Side-chain chemistry of a minibinder against a URI domain protein

A binder at this site has to cover exposed hydrophobic side chains while also satisfying the backbone groups of a strand and a scattering of charges of both signs. The target was a putative endonuclease containing a URI domain, from Bacteroidota, and the binder was a three-helix protein of 83 residues. All structures and changes in binding described here were computed, and none was checked by measurement.

Target sequence: MAELVDLSADRQARFKLLTMITVYAISNLKTNYIYVGMTSNLKERINRHNSGRERTTKPYLPFELIFSEVCNDRKEGRIKEKYWKSGIGKEKLKALRDSTK

Starting binder sequence: DDEEFLNEQQKRYISGLQLADYYLSQNTPRGRRRARRALRRIRRVFREMAGSPYISPDDAEILAALRRAARRHERQLRRQEAQ

Backbone model:
């Protein structure tokens, strides 16, 4: 995540780059399986899923990233993660995945 | 709420940059297609932020940095398309 946006120290504090939390969704390419997670390092976490290093998702690899949402902090991240894990949230994620064609 | 609007737009913008960055890192035609779509959405978010009456002169540095980040990703996309 480092270097995504380069700001002065004062603007970084206002922009909250130092505490970025990302809620993300990955989808198995062959089925309707969707996994929602939260991380401070999106690229590393997705690589772990696709290398089979995440026990819960390993049976369903390979994955593509279909959604990510930056949050102000872990508290907001937990709230957003819970929403996207819900049935309604996953229905919206499936629709988003399908609209990328 | 003005502050809420700008905060939400900034988050949408950064989220789009994350997607574009990830998709470009795949270095595949599918990744390039998805990155292009993400970057198109980012351009709309930028126009909404830049056109807001709530943008102060102090916010201009933030907007310039956001624009520079998107342009870096656009250049990467073009380089991959030329290979």
């Amino acid at each position: 995540m480092a270097e995504l946006v380069d700001l002065s120290a004062d603007r970084q504090a206002r922009f909250k780059l130092l505490t970025m939390i990302t809620v993300y969704a990955i989808s198995n390419l062959k089925t309707n399986y969707i996994y929602v997670g939260m991380t401070s390092n999106l690229k590393e976490r997705i690589n772990r899923h696709n290398s089979g290093r995440e026990r819960t998702t390993k049976p369903y690899l390979p994955f593509e990233l279909i959604f990510s949402e930056v949050c102000n902090d872990r508290k907001e991240g937990r709230i957003k993660e819970k929403y996207w894990k819900s049935g309604i949230g996953k229905e919206k994620l499936k629709a988003l995945r399908d609209s990328t064609k | 709420d003005d502050e809420e609007f700008l905060n939400e737009q900034q988050k949408r913008y950064i989220s789009g940059l994350q997607l574009a960055d990830y998709y470009l890192s795949q270095n595949t035609p599918r990744g390039r297609r998805r990155a292009r779509r993400a970057l198109r959405r980012i351009r709309r978010v930028f126009r909404e932020m830049a056109g807001s009456p709530y943008i102060s002169p102090d916010d201009a540095e933030i907007l310039a940095a956001l624009r520079r980040a998107a342009r870096r990703h656009e250049r990467q996309l073009r380089r991959q398309e030329a290979q």

In the starting model, the binder's first helix lay against the target's strands, with Ile14, Gln18, Leu19 and Tyr22 among hydrophobic residues. Its second helix offered arginines to target Glu64, and its third ran along the target's N-terminal segment. Each design was made from the running best and compared with it.

The first design combined Q18Y and A65R, and predicted affinity decreased. Binder Gln18 had rested against target Met1 and Leu42 and hydrogen bonded to Thr22, while Ala65, on helix 3, had touched target Leu7. The mutant could not be placed reliably. Either larger side chain may have crowded its site, but the two effects could not be separated.

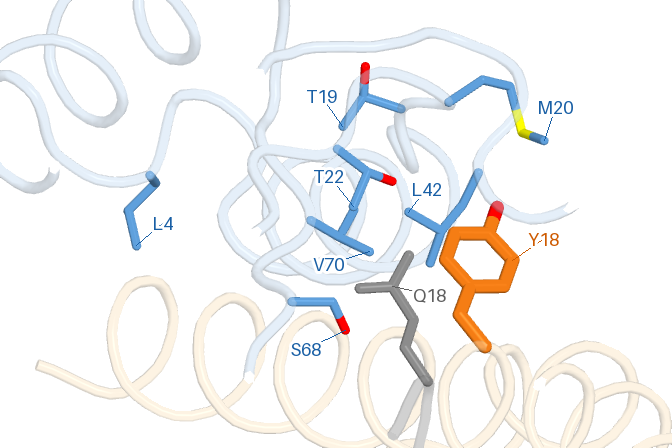
Q18Y near target Met20, Thr22 and Leu42, with the old side chain in gray, the new one in orange and target residues in blue. The close-ups each come from a single predicted structure, whose polar contacts are dashed; only those that persist from model to model count as bonds in the text.

S25E, G51A and E61R together gave a predicted gain. On helix 3, Glu61 had only grazed target Leu7, whereas Arg61 formed a salt bridge with target Asp10. Binder position 25 stayed at the fringe of target Lys43, and position 51 made no lasting contact. The charge reversal was a plausible contributor, though alanine also favors a helix more than glycine does. All three mutations were carried forward.

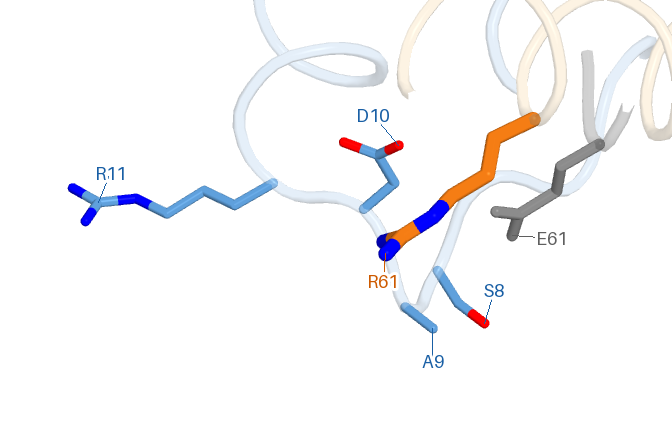
E61R beside target Ser8, Ala9, Asp10 and Arg11.

Pairing K11F with S15F on helix 1 produced a large predicted loss. Lys11 had lain along target Val70 and Cys71 and paired its charge with Glu76, while Ser15 had lightly touched target residues 68 to 70. No dependable bound arrangement emerged. Phenylalanine cannot form that salt bridge, and two rings may have been too bulky so near the strand.

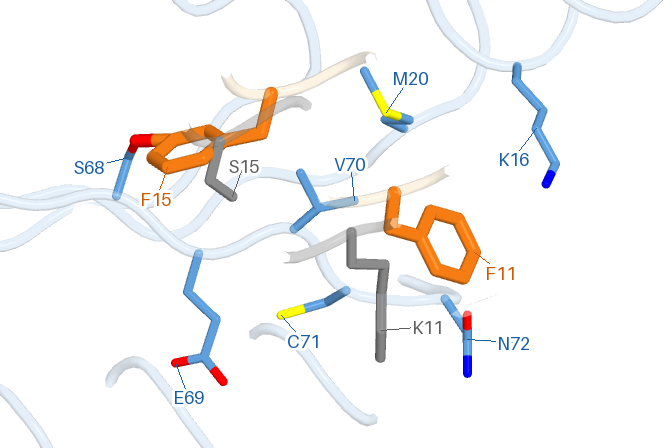
K11F and S15F with target Lys16, Met20 and Ser68 through Asn72.

K11L with R37K was predicted to be deleterious. Leu11 touched target Asn72 but gave up the lysine's contacts with Val70, Cys71 and Glu76, and binder Asn7 lost its hydrogen bond to target Asn72. Lys37, on helix 2, merely brushed target Ser99 and Thr100. The missing salt bridge was a likely cause, although K11L was not tested alone.

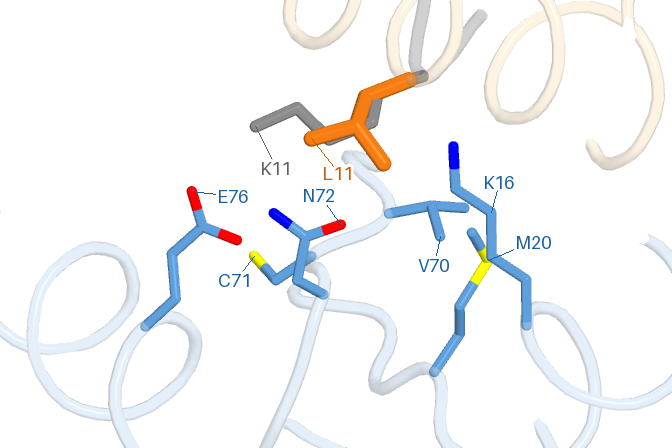
K11L near target Val70, Cys71, Asn72 and Glu76.

R33N left predicted affinity essentially unchanged. Arg33, on helix 2, had made glancing contact with the target's terminal Lys101, and Asn33 found no steady partner. There was apparently little to lose at this position, and the running best kept its arginine.

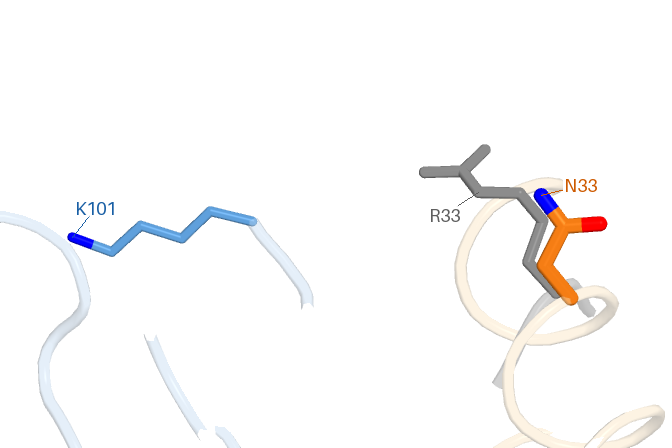
R33N with target Lys101.

With I14A and D21S, both on helix 1, predicted affinity decreased sharply. Ile14 had nestled among target Met1, Leu17, Met20 and Val70, a hydrophobic cluster that alanine scarcely reached. Ser21 retained neither the aspartate's salt bridge to target Lys43 nor its contact with Leu4. The bridge from binder Arg61 to target Asp10 also disappeared. Lost burial and lost charge pairing could both have mattered.

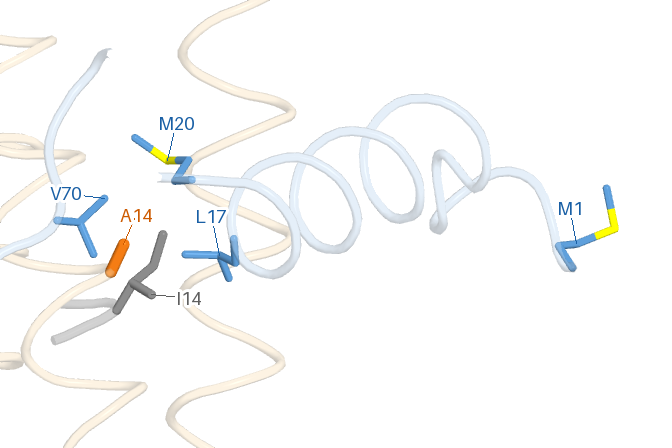
I14A with target Met1, Leu17, Met20 and Val70.

I14L alone was predicted to be beneficial and joined the running best. Leu14 met the same target residues as isoleucine had, Met1, Leu17, Met20 and Val70, so a change of partners did not explain the gain. Leucine branches farther from the backbone, which may have suited both the helix and the shape of the cluster.

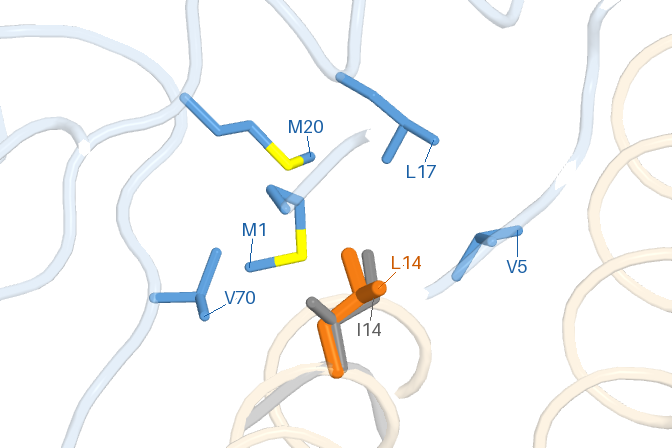
I14L with target Met1, Val5, Leu17, Met20 and Val70.

A design carrying N7L, L17Y and R34Y showed a large predicted loss. Leu7 could not keep the asparagine's hydrogen bond to target Asn72, and Tyr17 lost the leucine's faint contact with target Leu4 and Val5. On helix 2, Tyr34 lay against target Ile66 and Thr100 and hydrogen bonded to Glu64, replacing the arginine's salt bridge and its bond to the Thr100 backbone. The binder also shifted, which made the loss hard to assign.

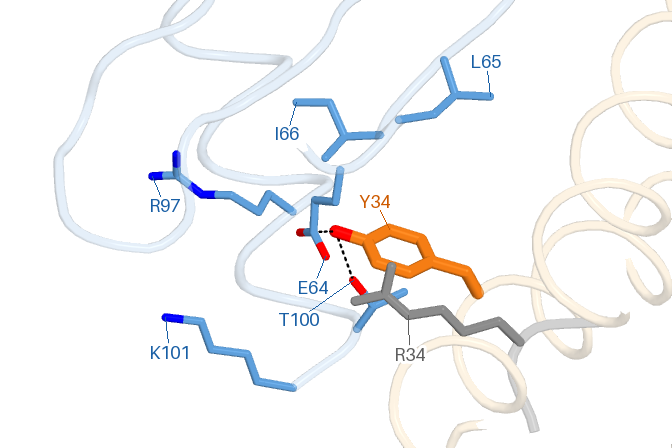
R34Y near target Glu64, Ile66 and Thr100.

Predicted affinity increased with the next pair.

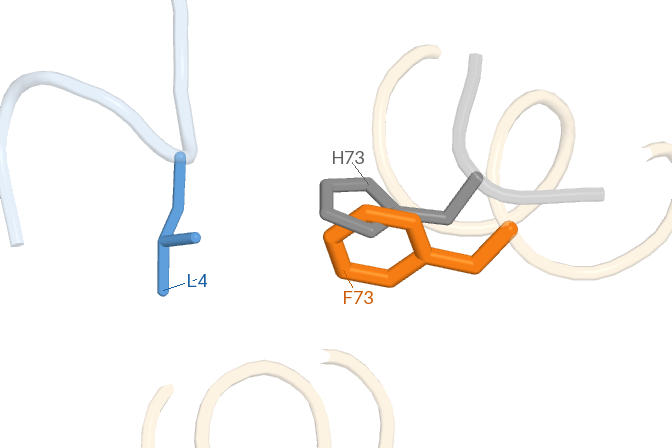
H73F beside target Leu4.

A65Y decreased predicted affinity. Ala65 had sat against target Leu7, whereas the tyrosine reached to target Leu17. Binder Arg61 gained a salt bridge with target Asp6, but Leu14 and Gln18 lost contact with target Met1, and Asp21 with target Leu4. The ring may have displaced the target's N-terminal segment, a reading consistent with the earlier design containing A65R.

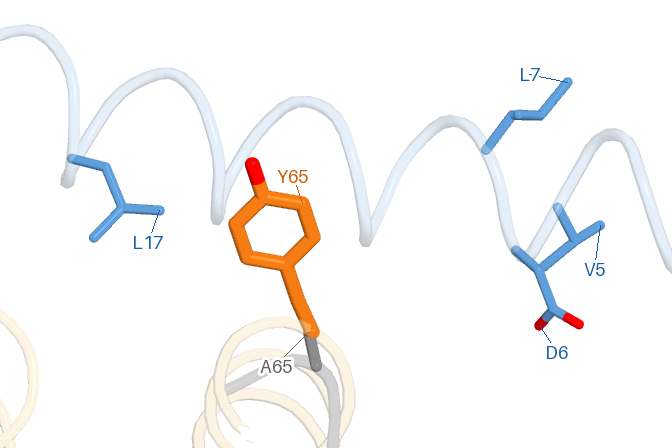
A65Y with target Val5, Asp6, Leu7 and Leu17.

N7F, Q10A and Y22F, all on helix 1, were predicted to be strongly deleterious. Each removed a hydrogen bond to the target: to Asn72, Lys16 and the Leu65 backbone, respectively. Phe7 found packing against target Arg14, Leu18 and Asn72, and Phe22 kept the tyrosine's ring contacts, but binder Leu14 parted from target Met1 and Met20. Added hydrophobic surface seemingly did not repay these losses.

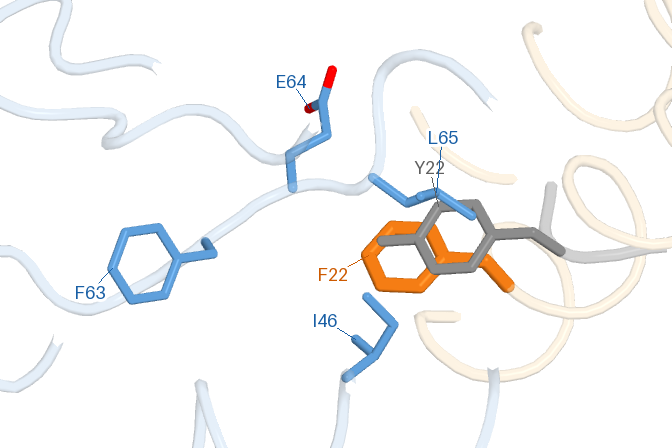
Y22F with target Ile46, Phe63, Glu64 and Leu65.

S15H with L17F brought a large predicted loss. Ser15 had hydrogen bonded to target Ser68 and the Val70 backbone. His15 bonded to Ser68 and simply leaned on Val70, while Phe17 made firmer contact with target Leu4. The binder moved, and its Lys11 lost contact with target Cys71, suggesting that the larger side chains did not fit the original seating of helix 1.

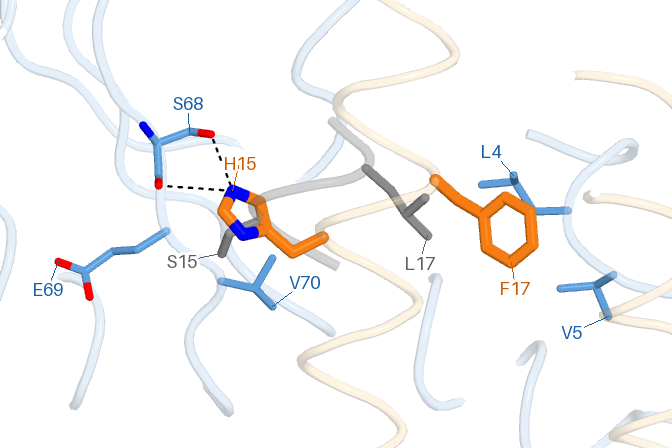
S15H and L17F with target Leu4, Val5, Ser68, Glu69 and Val70.

I62V was predicted to be neutral and was not retained. Ile62, on helix 3, had rested on target Ala13, whereas the shorter valine only skimmed Leu7, Asp10 and Ala13. The hydrogen bond from binder Gln10 to target Lys16 also went, so neither interaction appeared essential.

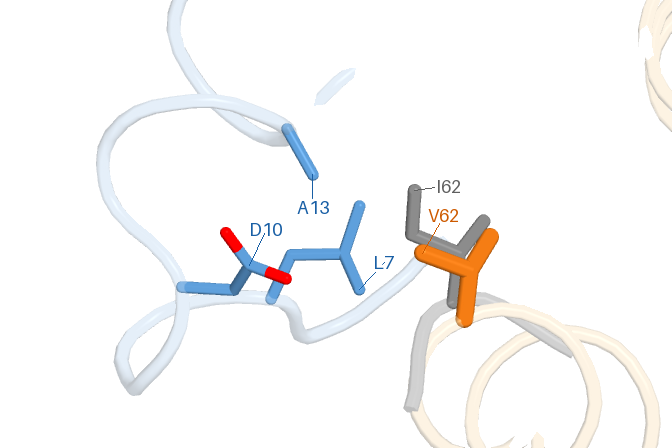
I62V near target Leu7, Asp10 and Ala13.

N7H and A38V made no appreciable difference to predicted affinity, and the running best stood. His7 traded the hydrogen bond with target Asn72 for a slight touch on Lys16, which lost its bond to binder Gln10. Position 38, on helix 2, had no stable contact in either form. These polar contacts near the start of helix 1 seemed dispensable.

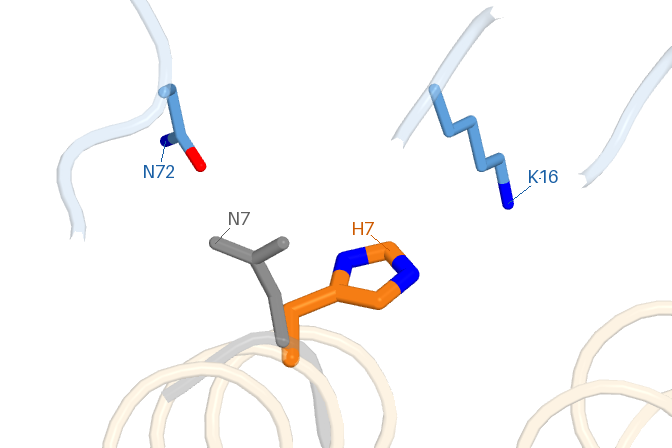
N7H with target Lys16 and Asn72.

When K11L was combined with Q18I, predicted affinity decreased steeply. Leu11 contacted target Met20 and Val70 but offered no charge to Glu76. Ile18 kept target Met1 while losing Leu42 and the hydrogen bond to Thr22. Binder Arg34 regained its bridge to target Glu64 without rescuing the design. Both mutated sites probably suit a polar tip on a nonpolar stem.

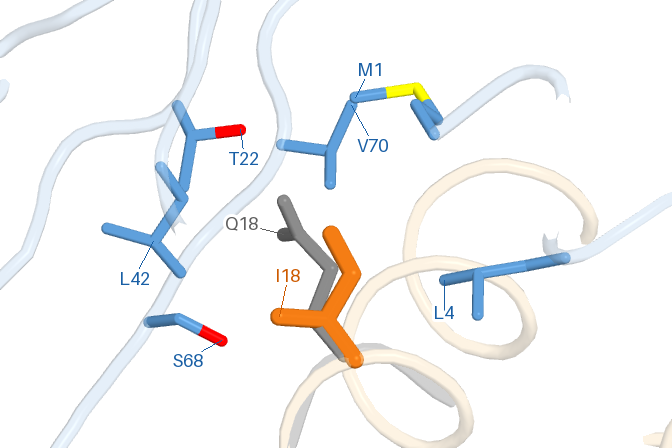
Q18I near target Met1, Thr22 and Leu42.

R30M, on helix 2, resulted in a predicted loss. Arg30 had formed a salt bridge with target Glu64 and a hydrogen bond to the Arg97 backbone, whereas methionine hardly reached Glu64. Binder Arg34 took over the bridge but released the backbones of target Arg97 and Ser99. One arginine apparently could not do the work of two.

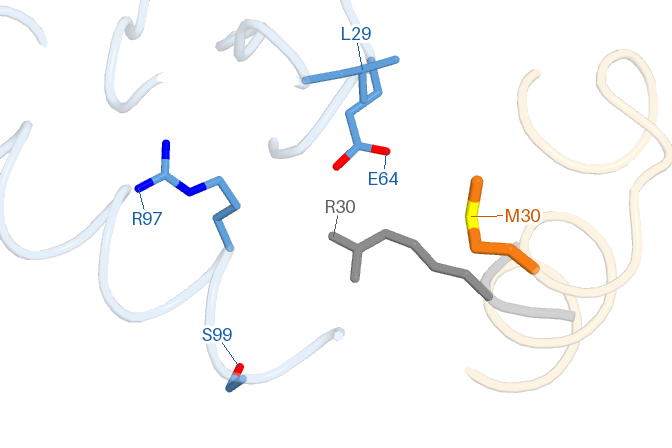
R30M with target Leu29, Glu64, Arg97 and Ser99.

L14M together with R72H was predicted to be highly deleterious. Met14 kept target Leu17, Met20 and Val70 but lost Met1. On helix 3, the shorter His72 lacked the arginine's hydrogen bond to the target's Leu4 backbone, and Ala65 came away from target Leu7. Either mutation could have loosened the hold on the N-terminal segment.

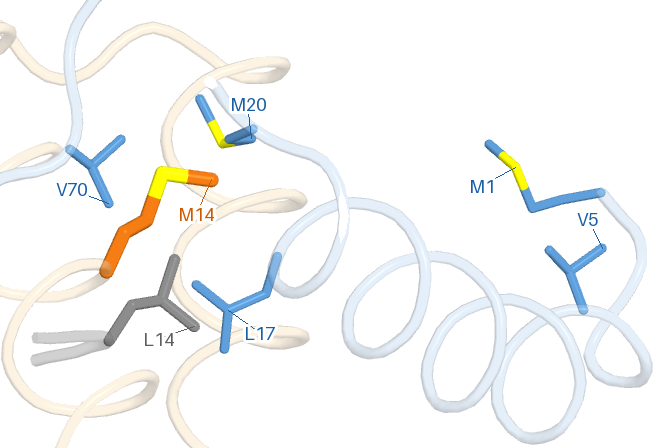
L14M with target Met1, Val5, Leu17, Met20 and Val70.

The best design overall carried I14L, S25E, Q26V, G51A, E61R and H73F, and represented a large predicted gain over the start. Q26V and H73F were the pair adopted just before A65Y was tried, and their own contacts did not explain that predicted gain. Position 26, on helix 1, had no steady partner before or after, and position 73, on helix 3, only brushed target Leu4. The effect may have been indirect: binder Leu19 gained target Phe67, and Tyr22 gained contact with target Glu64 and a hydrogen bond to the Leu65 backbone, although binder Arg34 lost its bridge to Glu64.

Final binder sequence: DDEEFLNEQQKRYLSGLQLADYYLEVNTPRGRRRARRALRRIRRVFREMAASPYISPDDARILAALRRAARRFERQLRRQEAQ

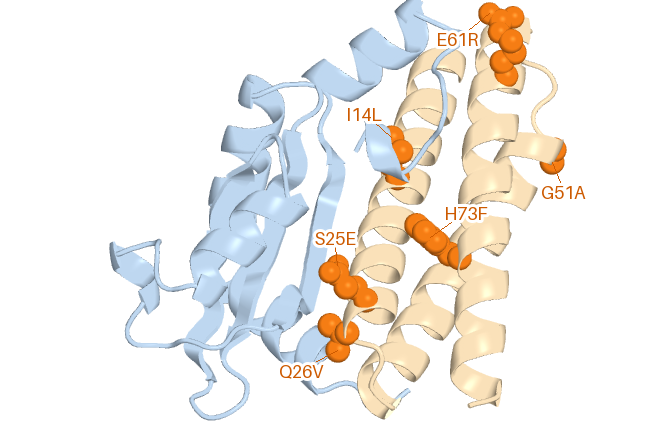
The final complex, with the target in pale blue, the binder in pale orange and side chains that differ from the start as orange spheres.

The predictions favored an interface carried by helix 1. Leucine was preferred at position 14, against target Met1, Leu17, Met20 and Val70, with Leu19 and Tyr22 covering target Leu65 and its neighbors. Around them, the favored designs kept side chains that both packed and made polar contacts: Lys11 for target Glu76, Gln18 for Thr22 and Asp21 for Lys43. Small residues were favored at positions 15 and 65, and arginines at 30, 61 and 72 met target Glu64, Asp10 and the Leu4 backbone, while Arg34 held the target's C-terminal backbone. Among these preferences, only those at 14, 30 and 65 rested on single mutations.

Binder positions 7, 33, 38 and 62 each tolerated a modest change. The predictions argued against adding bulk where the binder lay close to the target, and against exchanging its salt bridges and central hydrogen bonds for hydrophobic contact alone.